Scientist: The target is a putative pterin-4-alpha-carbinolamine dehydratase. Its site spans neighbouring strands, their loops and nearby helix, and the binder is an antibody Fv, with each chain numbered sequentially.

The target sequence is: MNDKLSGAARTEALDKLQAAGWSMVEGRDAISKLFKFKDFTRAFGWMTQAAIAAEKMNHHPEWSNTYNRVEVTLTSHDAEGLTDRDVKLAGIMDGLA

The starting design is: VH: EVQLVESGGGLVQPGGSLRLSCAASGFTFSSYDMNWVRQAPGKGLEWVGEILTKSLSGTTHYAESVKGRFTISRDDSKNSLYLQMNSLKTEDTAVYYCARGDDGDGPGTEEELSYQPWGQGTTVTVSS VL: DIVMTQTPLSLSVTPGQPASISCKSSQSLEVFGDDPFLNWVLQKPGQSPQRLIYEGSNRASGVPDRFSGSGSGTDFTLKISRVEAEDVGVYYCMQNLTGWTFGQGTKLEIK

A model of the two together, with the target as the first chain:
């Protein structure tokens, strides 16, 4: 039912995410990353691709965009923490950049 | 003319606190990310952290060496950037610079994109 | 965190001769194949740092054309075609993709 990451799997996932520039949000079991692009067109194009992937997974980010930056926070509200879906979407977002 | 002027440096004991200020002029301060960079005596430049424009909720990011001890803030109505330093250590001894980051609303000109102003620095000495 | 590794850490150059400084990042500084988030910064003796190169190869305003930046991905180079006495100082590469990270610096001296 709840896929909240724990144990060795959690440690391995967080190590890879941190190496890719994600960090833990203080006070939440959530990860965040600031993506930076050349300009608005690049940032919005990336968000469009990421949104399509998020919708296919039925798993959506908390995010905002200003000009060439996109702030992203990932967590699973039903699990009150990080699940494999957060890790997967983070990987897709990194690969699209 | 763009100017950044740091102040508030001084001598402080380990475990103490100090607040640095950076007064900005000659540009629309609220539109830019701002950075703190330090340089220990005889050493290279080390990024301390950043504060983004208000359109990104004024989000802050910090180097691991200062996370949890230092807090960056800004007051756009006073064109001022601040660095609150708590639990100071001798290794925090450095010249502290403020430097202008990216235009959060996008550069208006290529000259703006080209230019990255730095202040003159203010010296912090942490010594017992 | 993105690690920036600079070589050499010092150079002693005869005036009029070229100089070359290498910088490597622990991950790519390019997004979508656009210009890299790579800068070169000079700190002259007793002065605040100043940016020389942004986006890998673009000279900042007022920077002489004897300075050139090149490279892509994770490997970058700053070249000075003919070193002059005023070029003395410490050169840093700096990434600005994720926060800022500086290389260790390269001290350029005239011999």
């Amino acid at each position: 039912m709840n896929d909240k990451l724990s144990g060795a799997a959690r440690t391995e996932a967080l190590d890879k995410l941190q190496a890719a520039g994600w960090s833990m949000v203080e006070g939440r079991d959530a990860i965040s990353k600031l993506f930076k692009f050349k300009d608005f067109t690049r940032a919005f194009g990336w968000m469009t691709q990421a949104a399509i992937a998020a919708e296919k997974m039925n798993h959506h980010p908390e995010w905002s965009n200003t000009y060439n930056r996109v702030e992203v926070t990932l967590t699973s509200h039903d699990a009150e923490g990080l699940t494999d879906r957060d890790v997967k979407l983070a990987g897709i977002m990194d690969g699209l950049a | 003319e763009v100017q950044l002027v740091e102040s508030g440096g001084g001598l402080v004991q380990p475990g103490g606190s100090l607040r640095l200020s950076c007064a900005a002029s000659g540009f629309t301060f609220s539109s830019y990310d701002m950075n703190w960079v330090r340089q220990a005596p005889g050493k290279g430049l080390e990024w301390v952290g950043e504060i983004l424009t208000k359109s990104l909720s004024g989000t802050t990011h910090y180097a691991e060496s200062v996370k949890g001890r230092f807090t960056i803030s800004r007051d756009d109505s006073k064109n001022s950037l601040y660095l609150q330093m708590n639990s100071l250590k001798t290794e925090d001894t450095a010249v502290y610079y403020c430097a202008r980051g990216d235009d959060g609303d996008g550069p208006g000109t290529e000259e703006e994109l080209s230019y990255q102003p730095w202040g003159q620095g203010t010296t912090v000495t942490v010594s017992s | 965190d993105i690690v920036m590794t600079q070589t050499p850490l010092s150079l002693s150059v005869t005036p009029g001769q070229p100089a070359s400084i290498s910088c490597k990042s622990s991950q790519s500084l390019e997004v979508f194949g656009d210009d890299p988030f790579l800068n070169w910064v000079l700190q002259k003796p007793g002065q605040s740092p100043q940016r020389l190169i942004y986006e890998g190869s673009n000279r900042a305003s007022g920077v002489p054309d004897r300075f050139s930046g090149s490279g892509s991905g994770t490997d970058f180079t700053l070249k000075i075609s003919r070193v002059e006495a005023e070029d003395v100082g410490v050169y840093y590469c700096m990434q600005n993709l994720t926060g800022w990270t500086f290389g260790q610096g390269t001290k350029l001296e005239i011999k």

Colleague: Every structure and binding effect here is a prediction, and none is a measurement. At the start, VH lies against target Leu34, Lys36 and the stretch from Thr66 to Glu71, while VL meets target Lys36, Phe37, Lys38, Arg42 and Trp46. Each variant is compared with the parent sequence, meaning the best design so far.

Scientist: Would a variant with tyrosine in place of VH Asp33, lysine in place of VL Asp35 and isoleucine in place of VL Leu97 bind more weakly or more strongly?

Colleague: Far more weakly, the prediction says. The aspartates form salt bridges with target Arg69 and Lys38 respectively, while the leucine only grazes target Lys36. The variant has no reliable pose, but removing both acids and putting a positive charge near a lysine plausibly hurts.

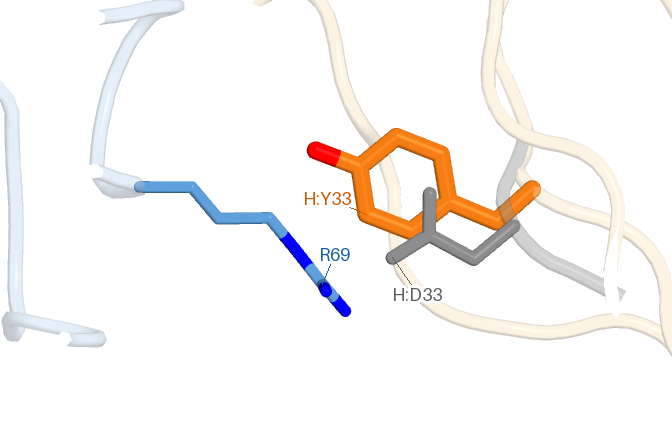
Tyrosine in place of VH Asp33 is shown with target Arg69, with the old side chain gray, the new one orange and the target blue. Dashes in these pictures mark polar contacts in a single prediction; the text follows the consensus of the predictions, so the two can differ.

Scientist: Where does a variant land with histidine in place of VH Leu56, leucine in place of VH Gly104 and glutamate in place of VL Asp35?

Colleague: On par in the predictions, so the parent sequence stays. Glutamate keeps the salt bridge to target Lys38, and the new leucine rests against target Arg69. However, histidine gives up the packing on target Thr66 and Arg69, and other VH contacts with target Leu34 and Glu71 fade. Gains and losses may cancel.

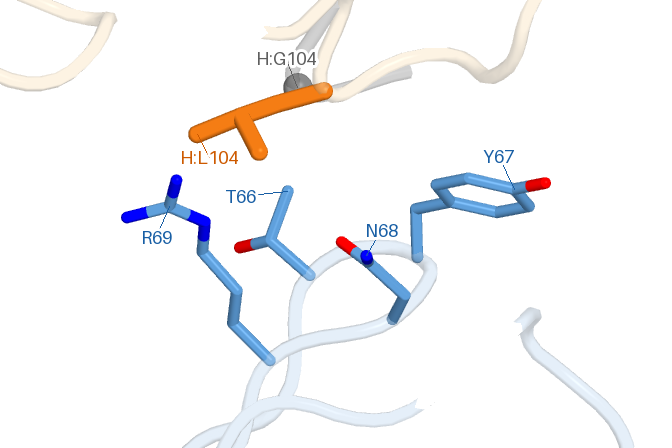
Leucine in place of VH Gly104 is shown with target Thr66, Tyr67, Asn68 and Arg69.

Scientist: True or false: aspartate in place of VL Leu97 strengthens binding.

Colleague: False; predicted binding gets weaker. The leucine hardly meets target Lys36, and the variant cannot be placed with confidence, so contacts don't explain the loss. A nearby lysine is evidently not enough to make an acid useful.

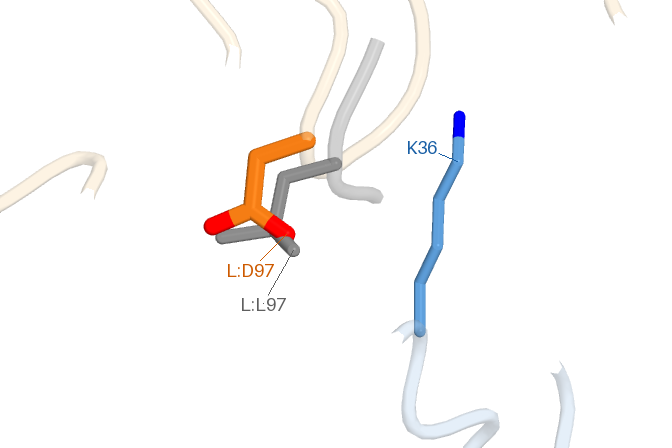
Aspartate in place of VL Leu97 is shown with target Lys36.

Scientist: Tell me whether aspartate in place of VL Asn96 makes binding tighter or looser.

Colleague: Neither; it is predicted to bind about as well, and asparagine stays. Aspartate keeps the backbone hydrogen bond to target Lys36 and adds a salt bridge. The cost of stripping water from the charges may offset their attraction.

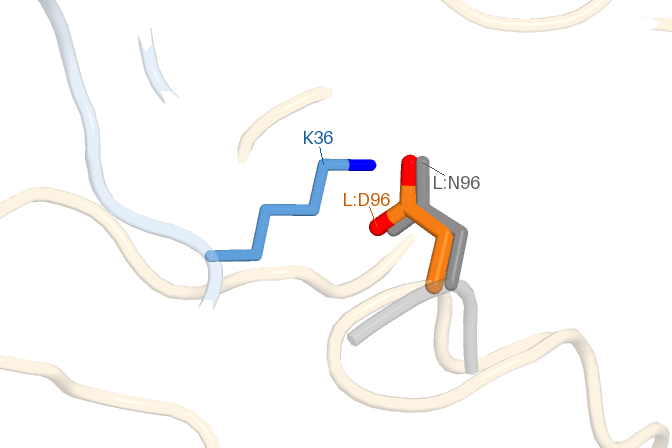
Aspartate in place of VL Asn96 is shown with target Lys36.

Scientist: Would glutamine in place of both VH Gly108 and VL Thr98 make binding weaker or stronger?

Colleague: Stronger, by prediction, and both enter the parent sequence. Neither old residue has a lasting contact with the target. VH Gln108 still has none, VL Gln98 just brushes target Ala20, Gly21 and Lys33, and VH Thr59 loses its packing against target Glu71. These contacts leave the gain unexplained.

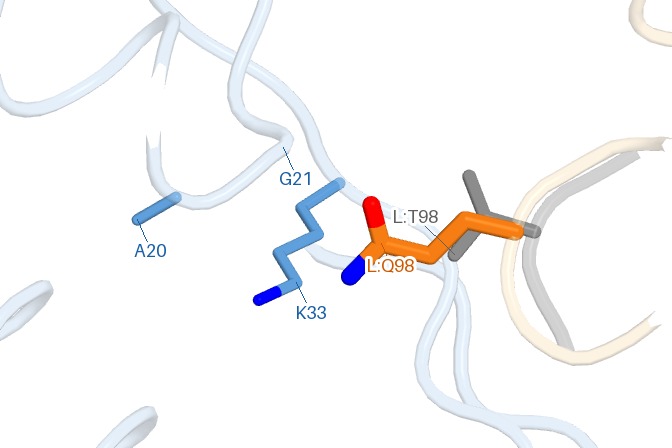
Glutamine in place of VL Thr98 is shown with target Ala20, Gly21 and Lys33.

Scientist: Where do histidine in place of VH Asp103 and valine in place of VH Gly104 leave us?

Colleague: Level with the parent sequence in predicted binding, so neither is kept. VH position 103 stays free of steady contact, while valine leans on target Arg69, which glycine only skims. VH Thr59 gains a hydrogen bond to target Glu71, but VH Ser55 stops packing against target Thr66. It looks like an even trade.

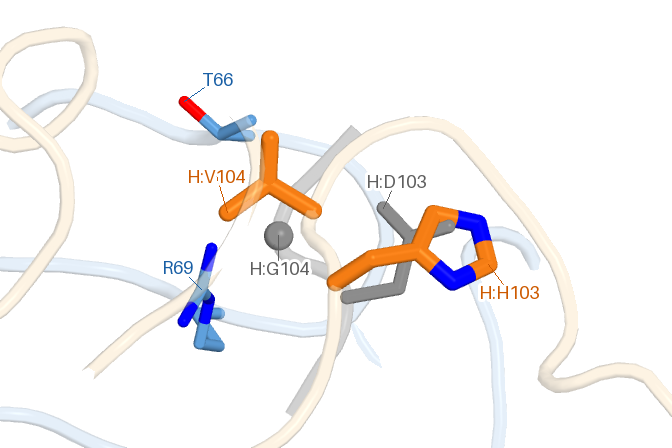
Valine in place of VH Gly104 and histidine in place of VH Asp103 are shown with target Thr66 and Arg69.

Scientist: True or false: tyrosine in place of VH Asp103, with arginine in place of VL Asp34, improves binding.

Colleague: False; computed binding is far weaker. VL Asp34 lies against target Lys38 and forms a salt bridge with target Arg42. Arginine instead brings a positive charge close to that same Arg42, and the tyrosine scarcely reaches target Arg69. Repulsion is the likely problem, despite a new salt bridge from VL Glu55 to target Lys38.

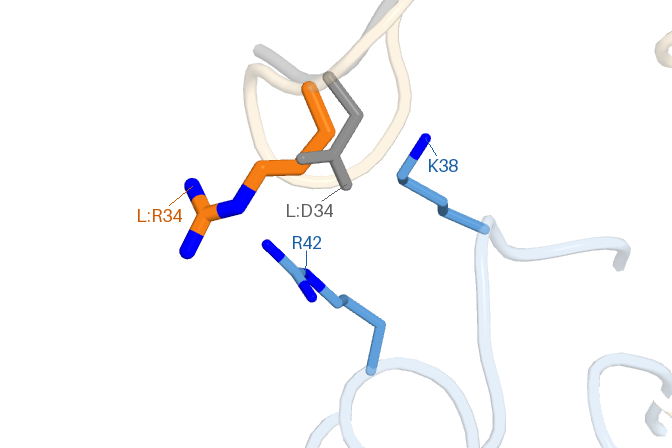
Arginine in place of VL Asp34 is shown with target Lys38 and Arg42.

Scientist: Is binding tighter or looser with tyrosine in place of VH Asp33, glutamine in place of VL Phe32 and leucine in place of VL Phe37?

Colleague: Looser, as modelled. Tyrosine exchanges the salt bridge to target Arg69 for a hydrogen bond and packing. Glutamine keeps contact with target Phe37 but leaves Arg42 and Trp46 for Ala97 and the backbone of Leu96. Leucine holds target Lys36 but loses target Phe37, and VH contacts with target Thr66 also go. Any of these losses could contribute.

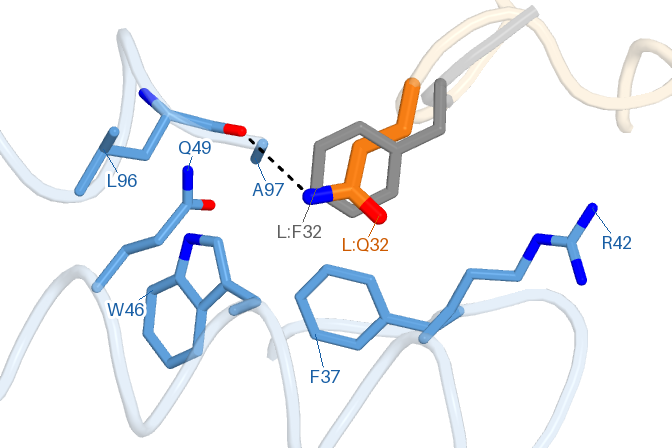
Glutamine in place of VL Phe32 is shown with target Phe37, Arg42, Trp46, Leu96 and Ala97.

Scientist: Would tyrosine in place of VL Asp34, on its own, weaken or strengthen binding?

Colleague: It is expected to weaken it greatly. No dependable pose emerges, but a neutral ring cannot replace the salt bridge to target Arg42. This substitution isolates the position and suggests that its charge, its small size or both matter.

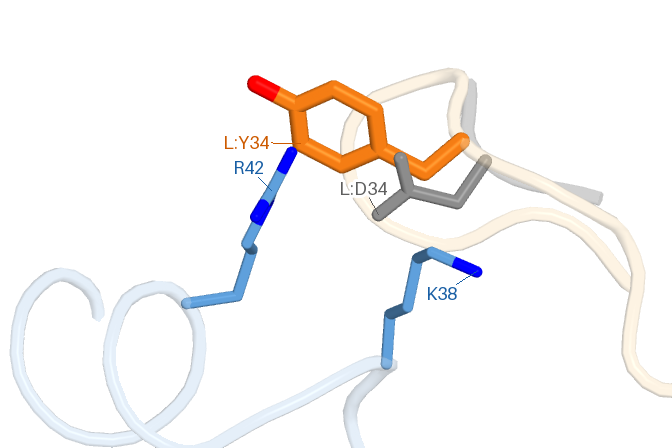
Tyrosine in place of VL Asp34 is shown with target Lys38 and Arg42.

Scientist: Where does a variant land with tyrosine in place of both VH Asp102 and VH Gly104, and leucine in place of VH Gly106?

Colleague: Above the parent sequence in predicted binding, and all three carry forward. VH Tyr104 packs against target Tyr67 and makes a backbone hydrogen bond to target Arg69, where glycine makes only glancing contact. VH Tyr102 and Leu106 have no stable partners. The salt bridge from VH Asp102 to target Lys36 is lost, but VH Asp103 takes it over and also hydrogen-bonds to target Asn68. The loop seems to fit better as a whole, though no single substitution can be credited.

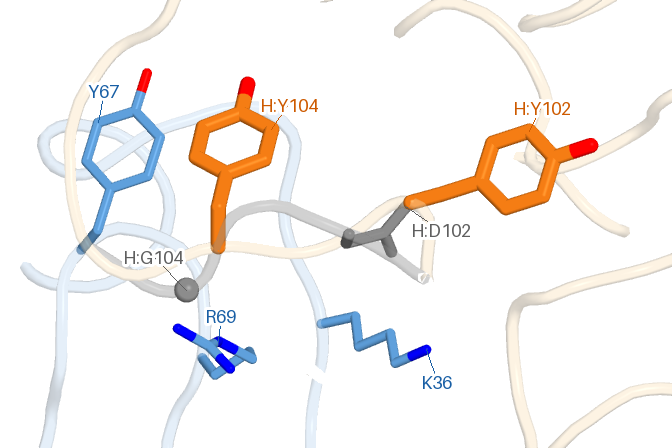
Tyrosines in place of VH Gly104 and Asp102 are shown with target Lys36, Tyr67 and Arg69.

Scientist: True or false: binding strengthens with phenylalanine in place of VH Pro107, asparagine in place of VL Val31 and aspartate in place of VL Asn96.

Colleague: False; predicted binding falls sharply, and the pose is uncertain. In the parent sequence, the proline lightly touches target Tyr67, the valine sits against target Phe37, and the asparagine has its backbone bond to target Lys36. That aspartate is neutral in effect in the earlier variant, so suspicion falls on losing proline's rigidity or valine's nonpolar contact.

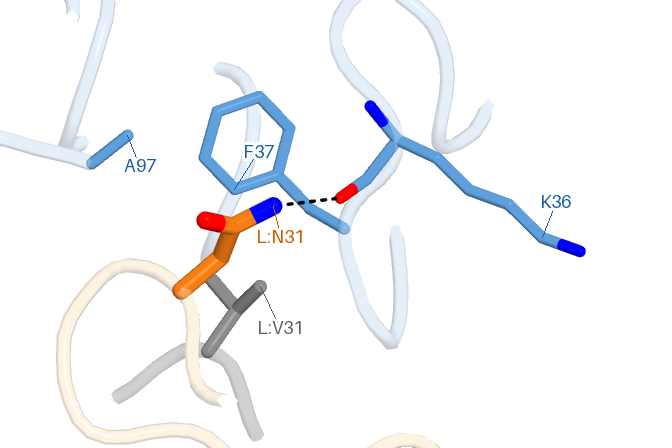
Asparagine in place of VL Val31 is shown with target Lys36, Phe37 and Ala97.

Scientist: Does leucine in place of VL Phe32 make the antibody bind more tightly or more loosely?

Colleague: More tightly, by prediction, and it joins the parent sequence. Leucine loses the ring's contact with target Trp46 but keeps those with target Phe37, Arg42 and Ala97. Its backbone now hydrogen-bonds to the backbone of target Ala97, against which VL Val31 also settles. The smaller hydrophobic side chain may let the loop sit closer to the target's C-terminus.

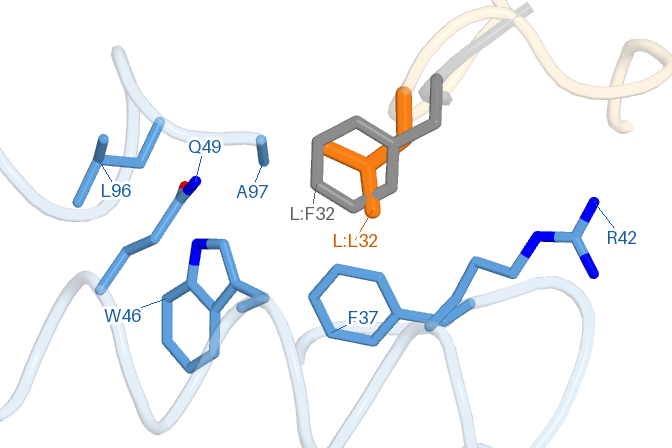
Leucine in place of VL Phe32 is shown with target Phe37, Arg42, Trp46 and Ala97.

Scientist: Would serine in place of VH Asp103 and phenylalanine in place of VL Asp34 give weaker or stronger binding?

Colleague: Much weaker binding is expected. The variant's placement is unresolved, but neither new residue can form the salt bridges that these aspartates make with target Lys36 and Arg42 respectively. Losing both is a plausible cause.

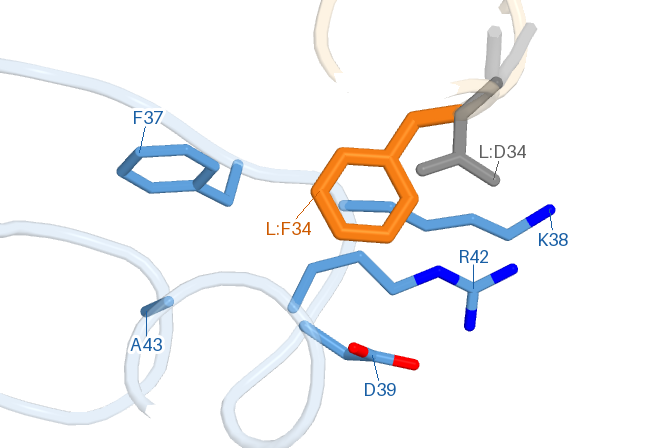
Phenylalanine in place of VL Asp34, laid onto the earlier design's pose, is shown with target Phe37, Lys38, Asp39, Arg42 and Ala43.

Scientist: Where does a variant stand with tyrosine in place of VL Leu32 and glutamate in place of both VL Asp35 and VL Phe37?

Colleague: Far below the parent sequence in the predictions, with no trustworthy pose. Tyrosine restores bulk where leucine meets target Ala97, and VL Glu37 puts a charge where a ring covers target Lys36 and Phe37. Either could hurt. VL Glu35 is less suspect, since it preserves the bridge to target Lys38 in an earlier variant.

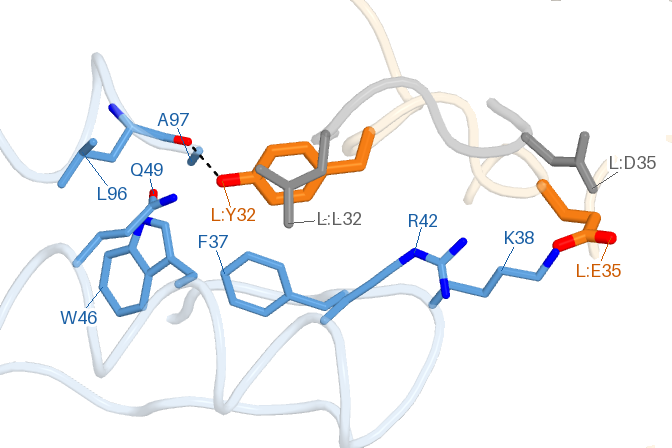
Tyrosine in place of VL Leu32 and glutamate in place of VL Asp35 are shown with target Phe37, Lys38, Arg42 and Ala97.

Scientist: True or false: tyrosine in place of VH Thr59, with glycine in place of VL Asn96, strengthens binding.

Colleague: False; modelled binding is far weaker. Tyrosine still rests on target Glu71 but lacks threonine's hydrogen bond to it. Glycine retains the backbone bond to target Lys36, though it may make its loop more flexible. The two effects cannot be separated.

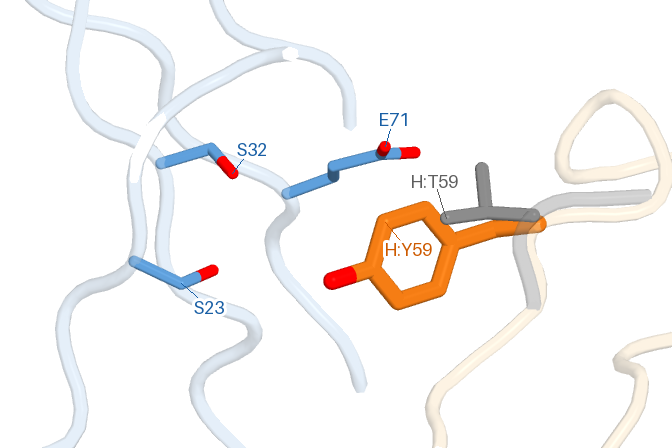
Tyrosine in place of VH Thr59 is shown with target Ser23, Ser32 and Glu71.

Scientist: Is binding tighter or looser with glutamine in place of VH Thr53, tryptophan in place of VH Tyr104 and leucine in place of VL Phe37?

Colleague: Far looser, as computed, and the new contacts cannot be read reliably. The threonine only grazes target Arg69, whereas the tyrosine engages target Tyr67 and Arg69, and the phenylalanine covers target Lys36 and Phe37. Disturbing those aromatic contacts may be responsible.

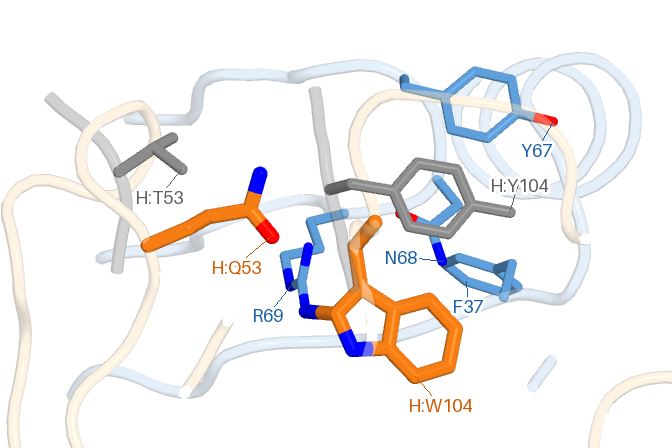
Tryptophan in place of VH Tyr104 and glutamine in place of VH Thr53 are shown with target Phe37, Tyr67, Asn68 and Arg69.

Scientist: Would phenylalanine in place of VH Leu56 and threonine in place of VL Leu32 make binding weaker or stronger?

Colleague: Far weaker, according to the prediction. Phenylalanine adds target Leu34 and Glu71 to the existing contacts with Thr66 and Arg69, yet VH Ser55 and Thr59 lose their hydrogen bonds to target Thr66 and Glu71. VL Thr32 loses both the packing on target Arg42 and the backbone bond to target Ala97. The ring's wider reach apparently fails to compensate.

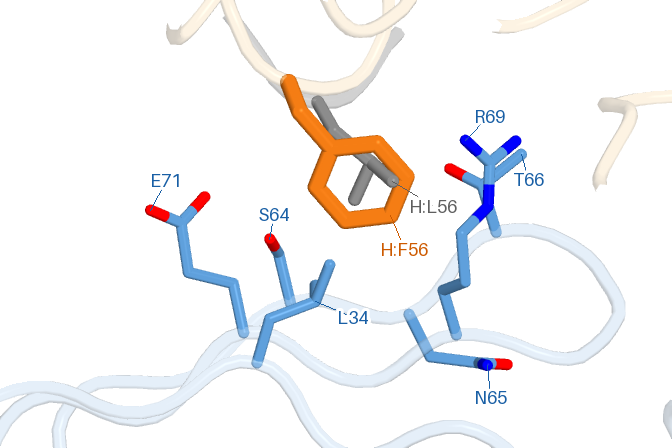
Phenylalanine in place of VH Leu56 is shown with target Leu34, Thr66, Arg69 and Glu71.

Scientist: Which design is best overall?

Colleague: The one carrying VH Tyr102, Tyr104, Leu106 and Gln108 with VL Leu32 and Gln98. It is predicted to bind far better than the start.

Its sequence is: VH: EVQLVESGGGLVQPGGSLRLSCAASGFTFSSYDMNWVRQAPGKGLEWVGEILTKSLSGTTHYAESVKGRFTISRDDSKNSLYLQMNSLKTEDTAVYYCARGYDYDLPQTEEELSYQPWGQGTTVTVSS VL: DIVMTQTPLSLSVTPGQPASISCKSSQSLEVLGDDPFLNWVLQKPGQSPQRLIYEGSNRASGVPDRFSGSGSGTDFTLKISRVEAEDVGVYYCMQNLQGWTFGQGTKLEIK

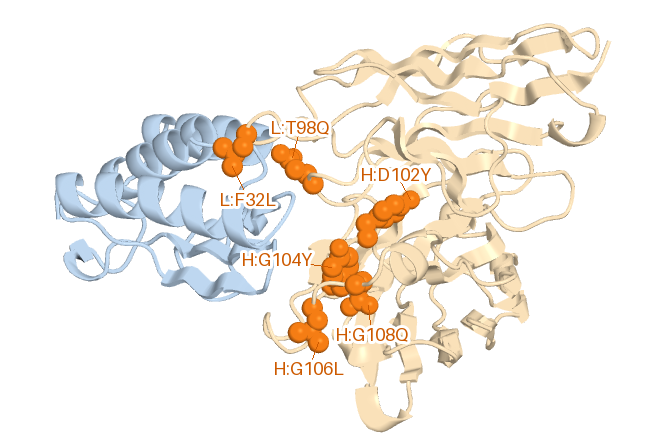
The whole final complex is shown with the target pale blue, the binder pale orange and the side chains that differ from the start as orange spheres.

Scientist: What does this target want from a binder?

Colleague: The predictions favor well-placed acids facing its basic residues. The clearest case is VL Asp34 opposite target Arg42, since every variant replacing it fares far worse. VL Asp35 pairs with target Lys38, where glutamate also seems tolerated. VH Asp103 pairs with target Lys36, and VH Asp33 and Asp105 with target Arg69.

They also favor fitted hydrophobic side chains, with VL Val31, Leu32 and Phe37 around target Phe37, and VH Tyr104 and Pro107 against target Tyr67. Along the strands, VH Leu52, Leu56 and His61 supply packing, while the small hydroxyl residues VH Ser55 and Thr59 supply hydrogen bonds. Of these, only VL Leu32 is supported by a substitution made alone.

They argue against positive or aromatic residues at VL position 34, an acid at VL position 97, and extra bulk that comes at the expense of existing hydrogen bonds.